# Minibinder mutants against a ricin B lectin domain

The target is a ricin B lectin domain-containing protein from Streptomyces.

Target sequence: MVTLAAVTQQVAIAGDATAASSYVLRGWKNVATGYCLDSNAAGDVYTRPCSSGVNNFQRWKVSLTGAVEDYRFFELQNYATGLCLESNAWNAVYTHACTRGNNQTWVSRKLDHGYIFTNNATSKVLDSNADQKVYTHGYNAGNFQQWISLNY

Starting binder sequence: SIAELLMLVKKNFSDPKDIRIMAEYLFDLLNEFVAKNEYPSEEDFQIVEEELLKKIEEYKKSQ

Modelled complex:
Amino acid sequence: MVTLAAVTQQVAIAGDATAASSYVLRGWKNVATGYCLDSNAAGDVYTRPCSSGVNNFQRWKVSLTGAVEDYRFFELQNYATGLCLESNAWNAVYTHACTRGNNQTWVSRKLDHGYIFTNNATSKVLDSNADQKVYTHGYNAGNFQQWISLNY
Amino acid sequence: SIAELLMLVKKNFSDPKDIRIMAEYLFDLLNEFVAKNEYPSEEDFQIVEEELLKKIEEYKKSQ
Repeated sequence: MVTLAAVTQQVAIAGDATAASSYVLRGWKNVATGYCLDSNAAGDVYTRPCSSGVNNFQRWKVSLTGAVEDYRFFELQNYATGLCLESNAWNAVYTHACTRGNNQTWVSRKLDHGYIFTNNATSKVLDSNADQKVYTHGYNAGNFQQWISLNY
Repeated sequence: SIAELLMLVKKNFSDPKDIRIMAEYLFDLLNEFVAKNEYPSEEDFQIVEEELLKKIEEYKKSQ
């Protein structure tokens, strides 16, 4: 059966290039540490050295779910596991089955060195540290809260 | 949610410049609020909405 494709909406994170799909695949490198956002089948989220080749655990399916002017809203699904990036009121960051809920929706903003991702439910920002841990924290504009898009 | 608050801003203005100005105010308000409240409740975020609505009305009167 042939499905009529709607007009593709492409996330224009690294320019205005678009594809025929509703998502793009990106790695996310922390500006402060140089490590890449990573996950596993258990739903743990952390950073690790960015892989020199394709590593589907460090690839995130970025789907646009809405926009208001320059603010874009995204779902970030781990390409290897199919689980969606989530946070909660306790600042934990992990992946869970995709629900399209507010805790799994992230607002991106571009800063000096990279993008920040603010959790739609908690208003906390995706954050990391030198010990490869990932969590959310109140916005501070620091390089630990900024992420560089890696085009795979 | 941030999306709901941004849509509230969008709903109140037709000029993208006004939307952008009020959205910037919203993020400044949110950033300051969560810096002071490590574990805010849903009721705490109602305060943010009330402050946003007040600022929207002030901005409209100044135009």

All structures and outcomes here are computed rather than measured, so real binding may differ.

## Helices 1 and 2 against the target's strands

Binder Glu24, in helix 2, hydrogen-bonds to target Tyr71. What does Glu24Ile do?

Result: The mutation is predicted to be severely damaging, and the starting design remains the baseline. The mutant cannot be placed reliably on the target. Isoleucine's side chain cannot form hydrogen bonds, which suggests that this site needs a polar group.

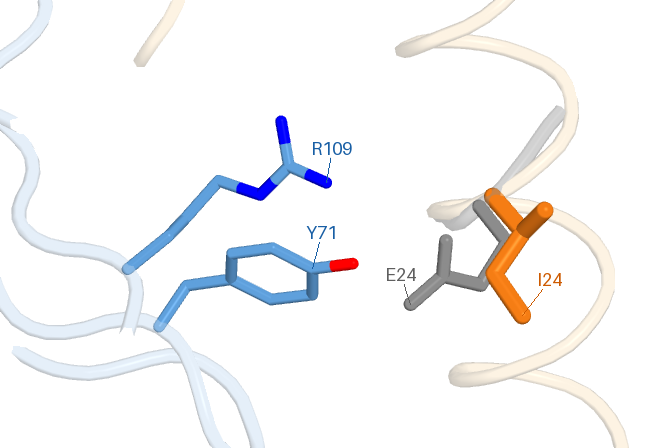
Glu24Ile is overlaid on the baseline pose near target Tyr71 and Arg109, with the old side chain gray, the new one orange and target residues blue. Here and below, any dashes link polar atoms that lie close in one sampled model; the text counts only contacts that most of the models share.

Binder Ile2, in helix 1, touches target Val107, Thr118, Asn120 and Ser123, and its backbone hydrogen-bonds to Asn120. How does Ile2Val fare?

Result: It is expected to help greatly, and this mutant becomes the baseline. Valine keeps the backbone bonds and the packing against Asn120 and Ser123, but leaves Val107 and Thr118. Binder Pro16, Leu30 and Tyr39 gain contacts with target Glu69, Ser123 and Ala89, respectively. The smaller side chain may let the whole binder settle more closely.

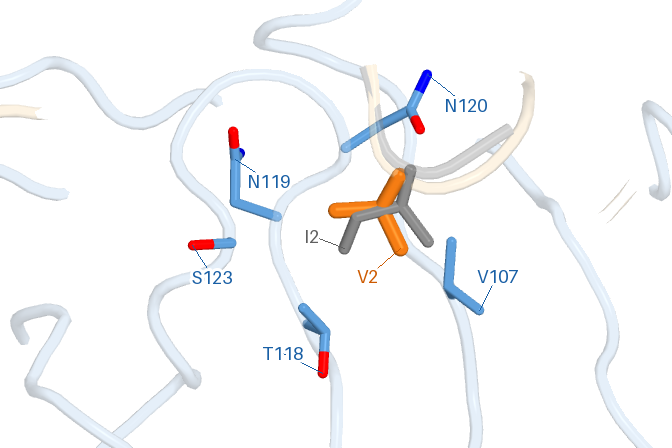
Ile2Val is shown with target Val107, Thr118, Asn119, Asn120 and Ser123.

In helix 2, binder Asn31 rests against target Tyr139. What follows from Asn31Leu?

Result: This is predicted to be highly deleterious, so Asn31 stays. No dependable bound arrangement emerges. Leucine is similar in size but lacks the amide, so lost polarity is a plausible cause.

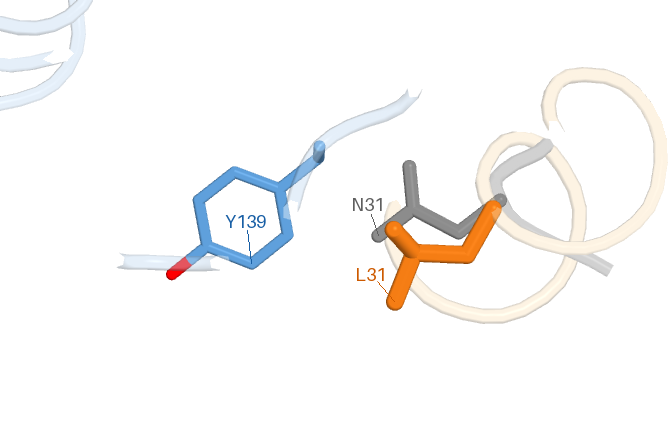
Asn31Leu is superimposed on the baseline pose beside target Tyr139.

Binder Ala23, also in helix 2, sets its methyl group against target Tyr71. What happens with Ala23Met?

Result: The mutation is expected to hurt badly and is dropped. Methionine touches both Tyr71 and Glu69 of the target. Glu69 trades its salt bridge with binder Arg20 for one with Lys10 and loses contact with binder Pro16. Binder Val2 gains target Val107, while binder Phe45 loses target Ala121. The added bulk probably shifts a closely fitted helix.

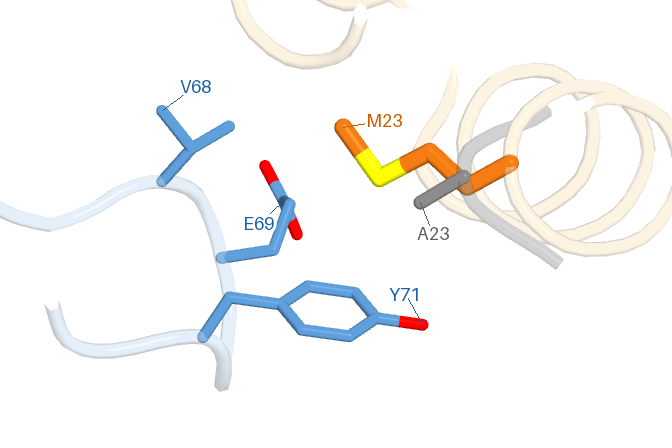
Ala23Met appears with target Val68, Glu69 and Tyr71.

Binder Val2 nestles against target Asn120 and Ser123, with backbone hydrogen bonds to Asn120. What is the effect of Val2Lys?

Result: It is predicted to be very harmful, and the baseline keeps valine. The mutant's position on the target is uncertain. A long, charged side chain likely fits poorly in a site that suits a compact, nonpolar one.

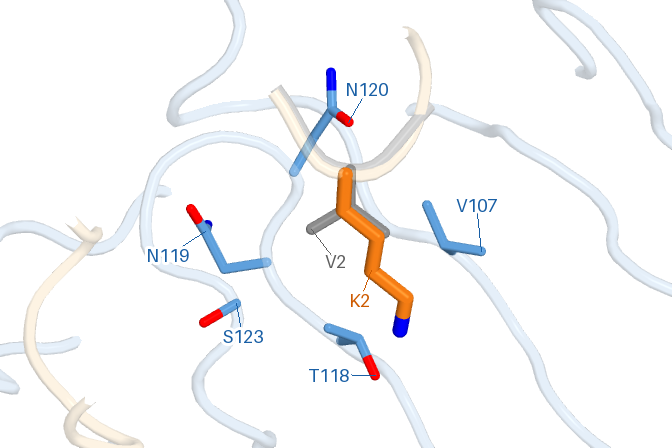
Val2Lys is overlaid on the baseline pose among target Val107, Thr118, Asn119, Asn120 and Ser123.

Farther along helix 1, binder Lys10 lies against target Val68. How does Lys10Ile compare?

Result: The prediction is that it is strongly damaging, so Lys10 is retained. No trustworthy complex is modelled, leaving no contacts to explain why. Although isoleucine seems a natural partner for valine, lysine's reach, flexibility or charge may matter more.

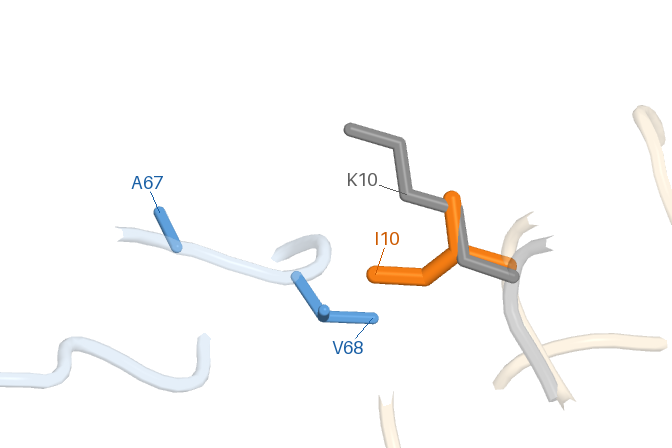
Lys10Ile is superimposed on the baseline pose near target Ala67 and Val68.

## Along helix 2

Binder Phe33 has no consistent contact with the target. What does Phe33Met change?

Result: The mutation is predicted to be beneficial and joins the baseline. Methionine only grazes target Ser123. Elsewhere, binder Arg20 gains packing against target Glu69, and binder Glu38 gains a hydrogen bond to target Asn91. Binder Phe45 moves from target Ala121 to Thr122, and binder Phe27 leaves target Arg109. The benefit seems indirect, perhaps because a flexible side chain lets the helices adjust.

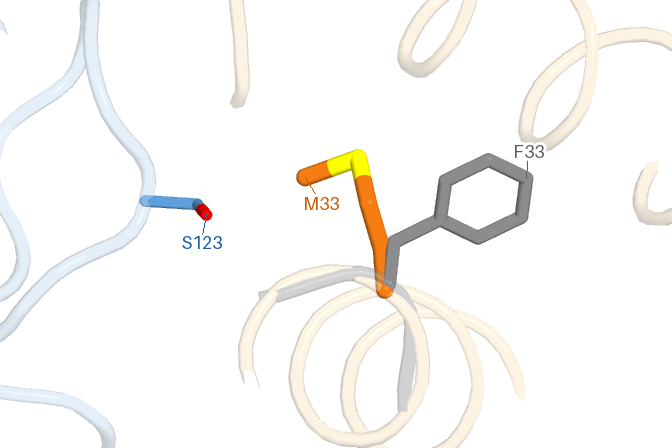
Phe33Met is drawn beside target Ser123.

Binder Ile19 leans on target Glu69. What comes of Ile19His?

Result: It is expected to hurt, so Ile19 remains. Histidine keeps the packing and adds a hydrogen bond to Glu69, but binder Met7 loses contact with target Val68. The new bond may not repay the cost of drawing polar groups out of water and disturbing nearby packing.

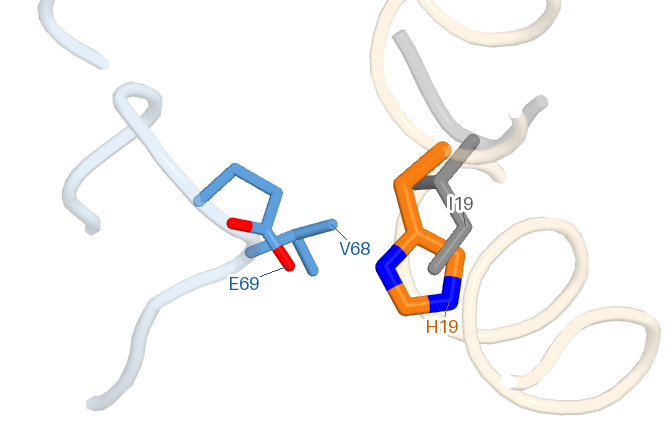
Ile19His is shown with target Val68 and Glu69.

The ring of binder Phe27 now contacts target Tyr71 and Thr118. How does Phe27Met perform?

Result: This mutation is predicted to be advantageous and is carried forward. Methionine keeps Tyr71 but gives up Thr118. Target Ser123 now meets binder Val34 instead of Leu30, and binder Pro16 parts from target Glu69. A slimmer, flexible hydrophobic side chain may fit better beside Tyr71, even though it touches less of the target.

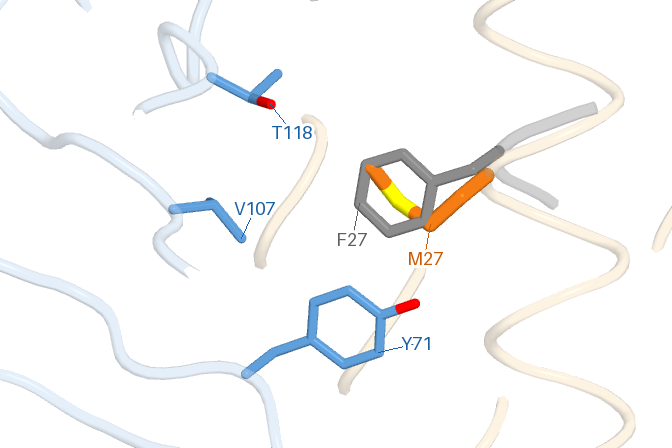
Phe27Met appears with target Tyr71, Val107 and Thr118.

In this baseline, binder Glu24 forms a salt bridge with target Arg109. What does Glu24Gln do?

Result: It is predicted to be neutral, and the baseline is unchanged. Glutamine hydrogen-bonds to Arg109 in place of the salt bridge. Taken with Glu24Ile, this suggests that hydrogen bonding matters more here than negative charge.

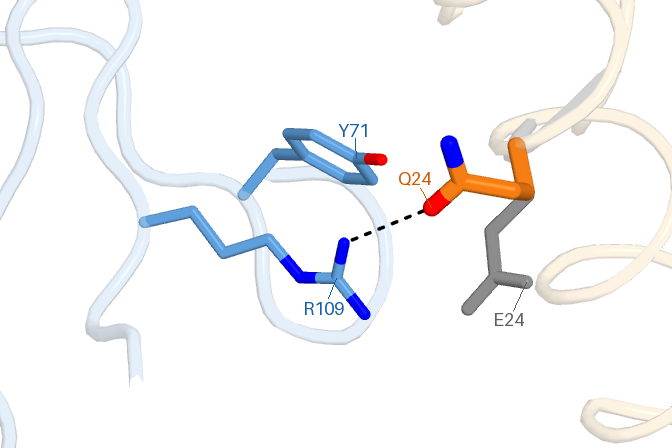
Glu24Gln is drawn with target Tyr71 and Arg109.

## Helix 3 and the flanks of the interface

Binder Phe45, in helix 3, covers target Thr122 and Ser123. What happens with Phe45Asp?

Result: The mutation is predicted to be harmful and is set aside. Aspartate makes no lasting target contact. Binder Pro40 reaches target Thr122, but the hydrogen bond from binder Glu38 to target Asn91 disappears. A short, charged side chain probably cannot replace the ring's broad packing surface.

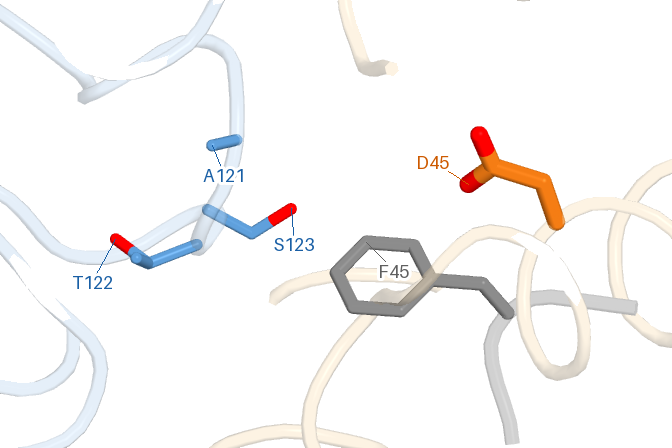
Phe45Asp is shown near target Ala121, Thr122 and Ser123.

Binder Met7, in helix 1, touches target Val68 and Phe73. How does Met7Trp fare?

Result: It is predicted to be tolerated, with no clear gain, so Met7 stays. Tryptophan touches the same residues, suggesting that this hydrophobic patch has room for extra bulk without rewarding it.

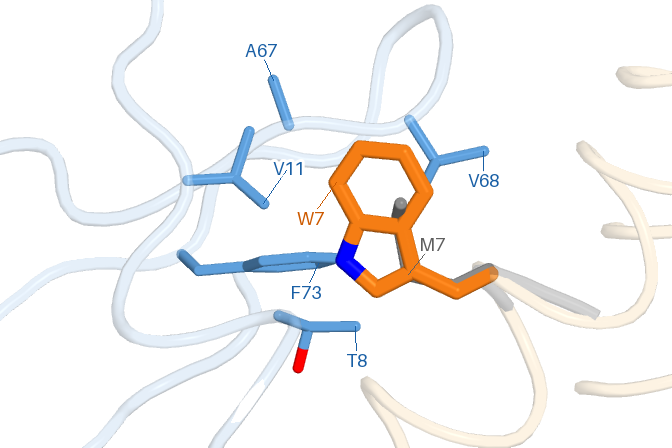
Met7Trp is shown with target Thr8, Val11, Ala67, Val68 and Phe73, with the baseline binder overlaid on the mutant's pose.

Binder Asn31 still sits against target Tyr139. What is the effect of Asn31Arg?

Result: The mutation is predicted to be harmless but no improvement, and is not adopted. Arginine maintains the Tyr139 contact. Since leucine fares so much worse, polarity appears more important here than size.

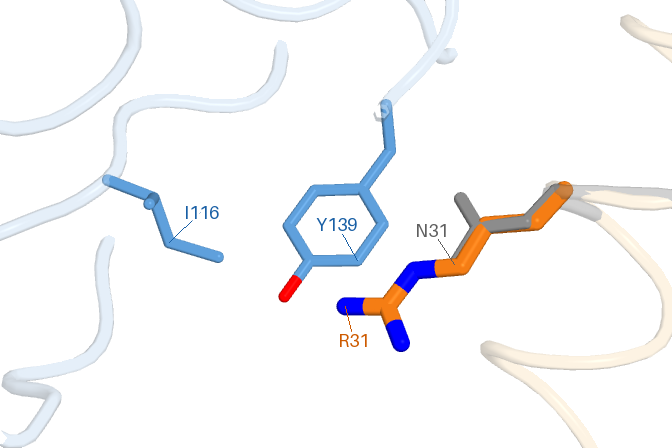
Asn31Arg appears beside target Ile116 and Tyr139.

Binder Tyr39, in the loop after helix 2, lies against target Ala89 and Trp90. What follows from Tyr39Ser?

Result: The predicted effect is neutral, and Tyr39 is kept. Serine merely brushes target Ala89 and Lys124, and the Trp90 contact is gone. The aromatic packing therefore seems to contribute little.

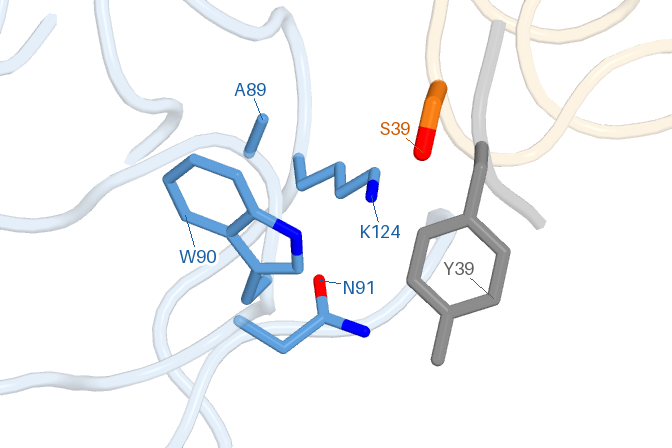
Tyr39Ser is drawn with target Ala89, Trp90, Asn91 and Lys124.

## The binder's N terminus

Binder Ser1, just before helix 1, touches target Asn120. What does Ser1Gln change?

Result: It is predicted to be tolerated without advantage, so the baseline stands. Gln1 forms backbone hydrogen bonds with Asn120 and rests against target Ala121. At a chain end, such bonds may simply replace ones made with water.

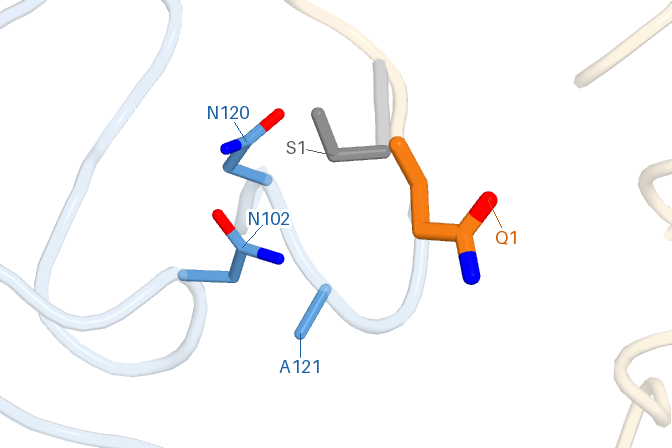
Ser1Gln is shown with target Asn102, Asn120 and Ala121.

Binder Ala3, in helix 1, contacts target Phe73 and hydrogen-bonds through its backbone to target Asn120. How does Ala3Phe compare?

Result: The mutation is predicted to be deleterious, and Ala3 remains. Phenylalanine preserves both interactions, but binder Met7 loses target Phe73, and binder Leu30 replaces Val34 against target Ser123. The large ring may crowd Met7 and tilt the binder.

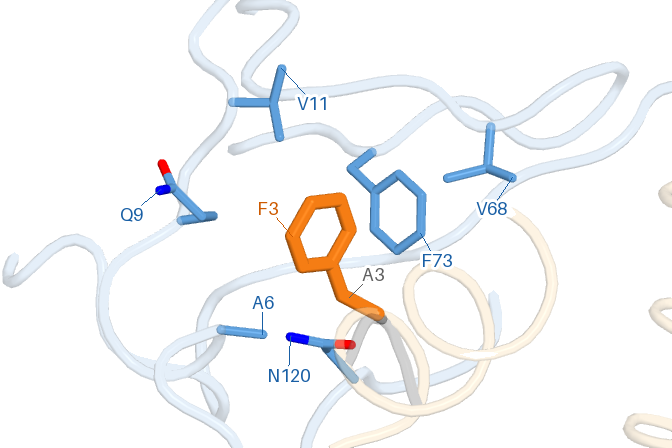
Ala3Phe is shown with target Ala6, Gln9, Val11, Val68, Phe73 and Asn120, with the baseline binder overlaid on the mutant's pose.

## The interface as a whole

The best design carries Ile2Val, Phe27Met and Phe33Met. Together they are predicted to be highly advantageous relative to the start, and the interface is modelled with confidence.

Final binder sequence: SVAELLMLVKKNFSDPKDIRIMAEYLMDLLNEMVAKNEYPSEEDFQIVEEELLKKIEEYKKSQ

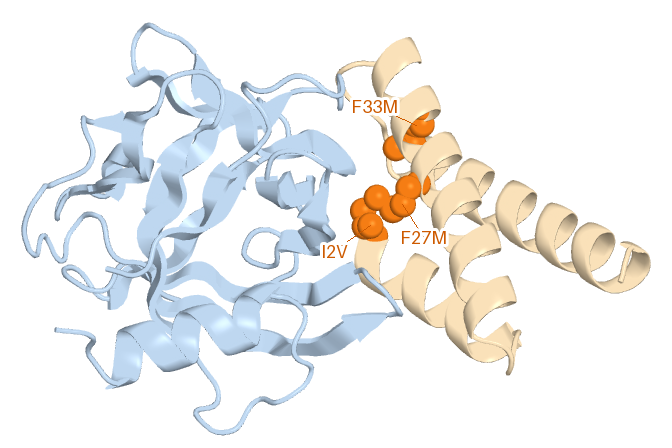
The final complex has the target in pale blue and the binder in pale orange, with side chains that differ from the start as orange spheres.

The predictions favor a compact start to helix 1, where binder Val2 and Ala3 offer backbone hydrogen bonds to target Asn120. Binder Leu6 and Met7 cover the target's hydrophobic Val68 and Phe73, and lysine is preferred to isoleucine at binder position 10.

On helix 2, they favor small Ala23 and flexible Met27 against target Tyr71, nonpolar Ile19 beside the salt bridge from binder Arg20 to target Glu69, and methionine at position 33. Binder positions 24 and 31 appear to need polar side chains, facing target Arg109 and Tyr139. In helix 3, Phe45 supplies a broad nonpolar surface for target Thr122 and Ser123. Binder positions 1, 7 and 39 accept the alternatives tried.

The predictions argue against bulky residues at binder positions 3 and 23, aliphatic ones at 10, 24 and 31, lysine at 2, histidine at 19 and aspartate at 45. They also favor judging a mutation across the whole interface, since a contact gained locally can come with losses elsewhere.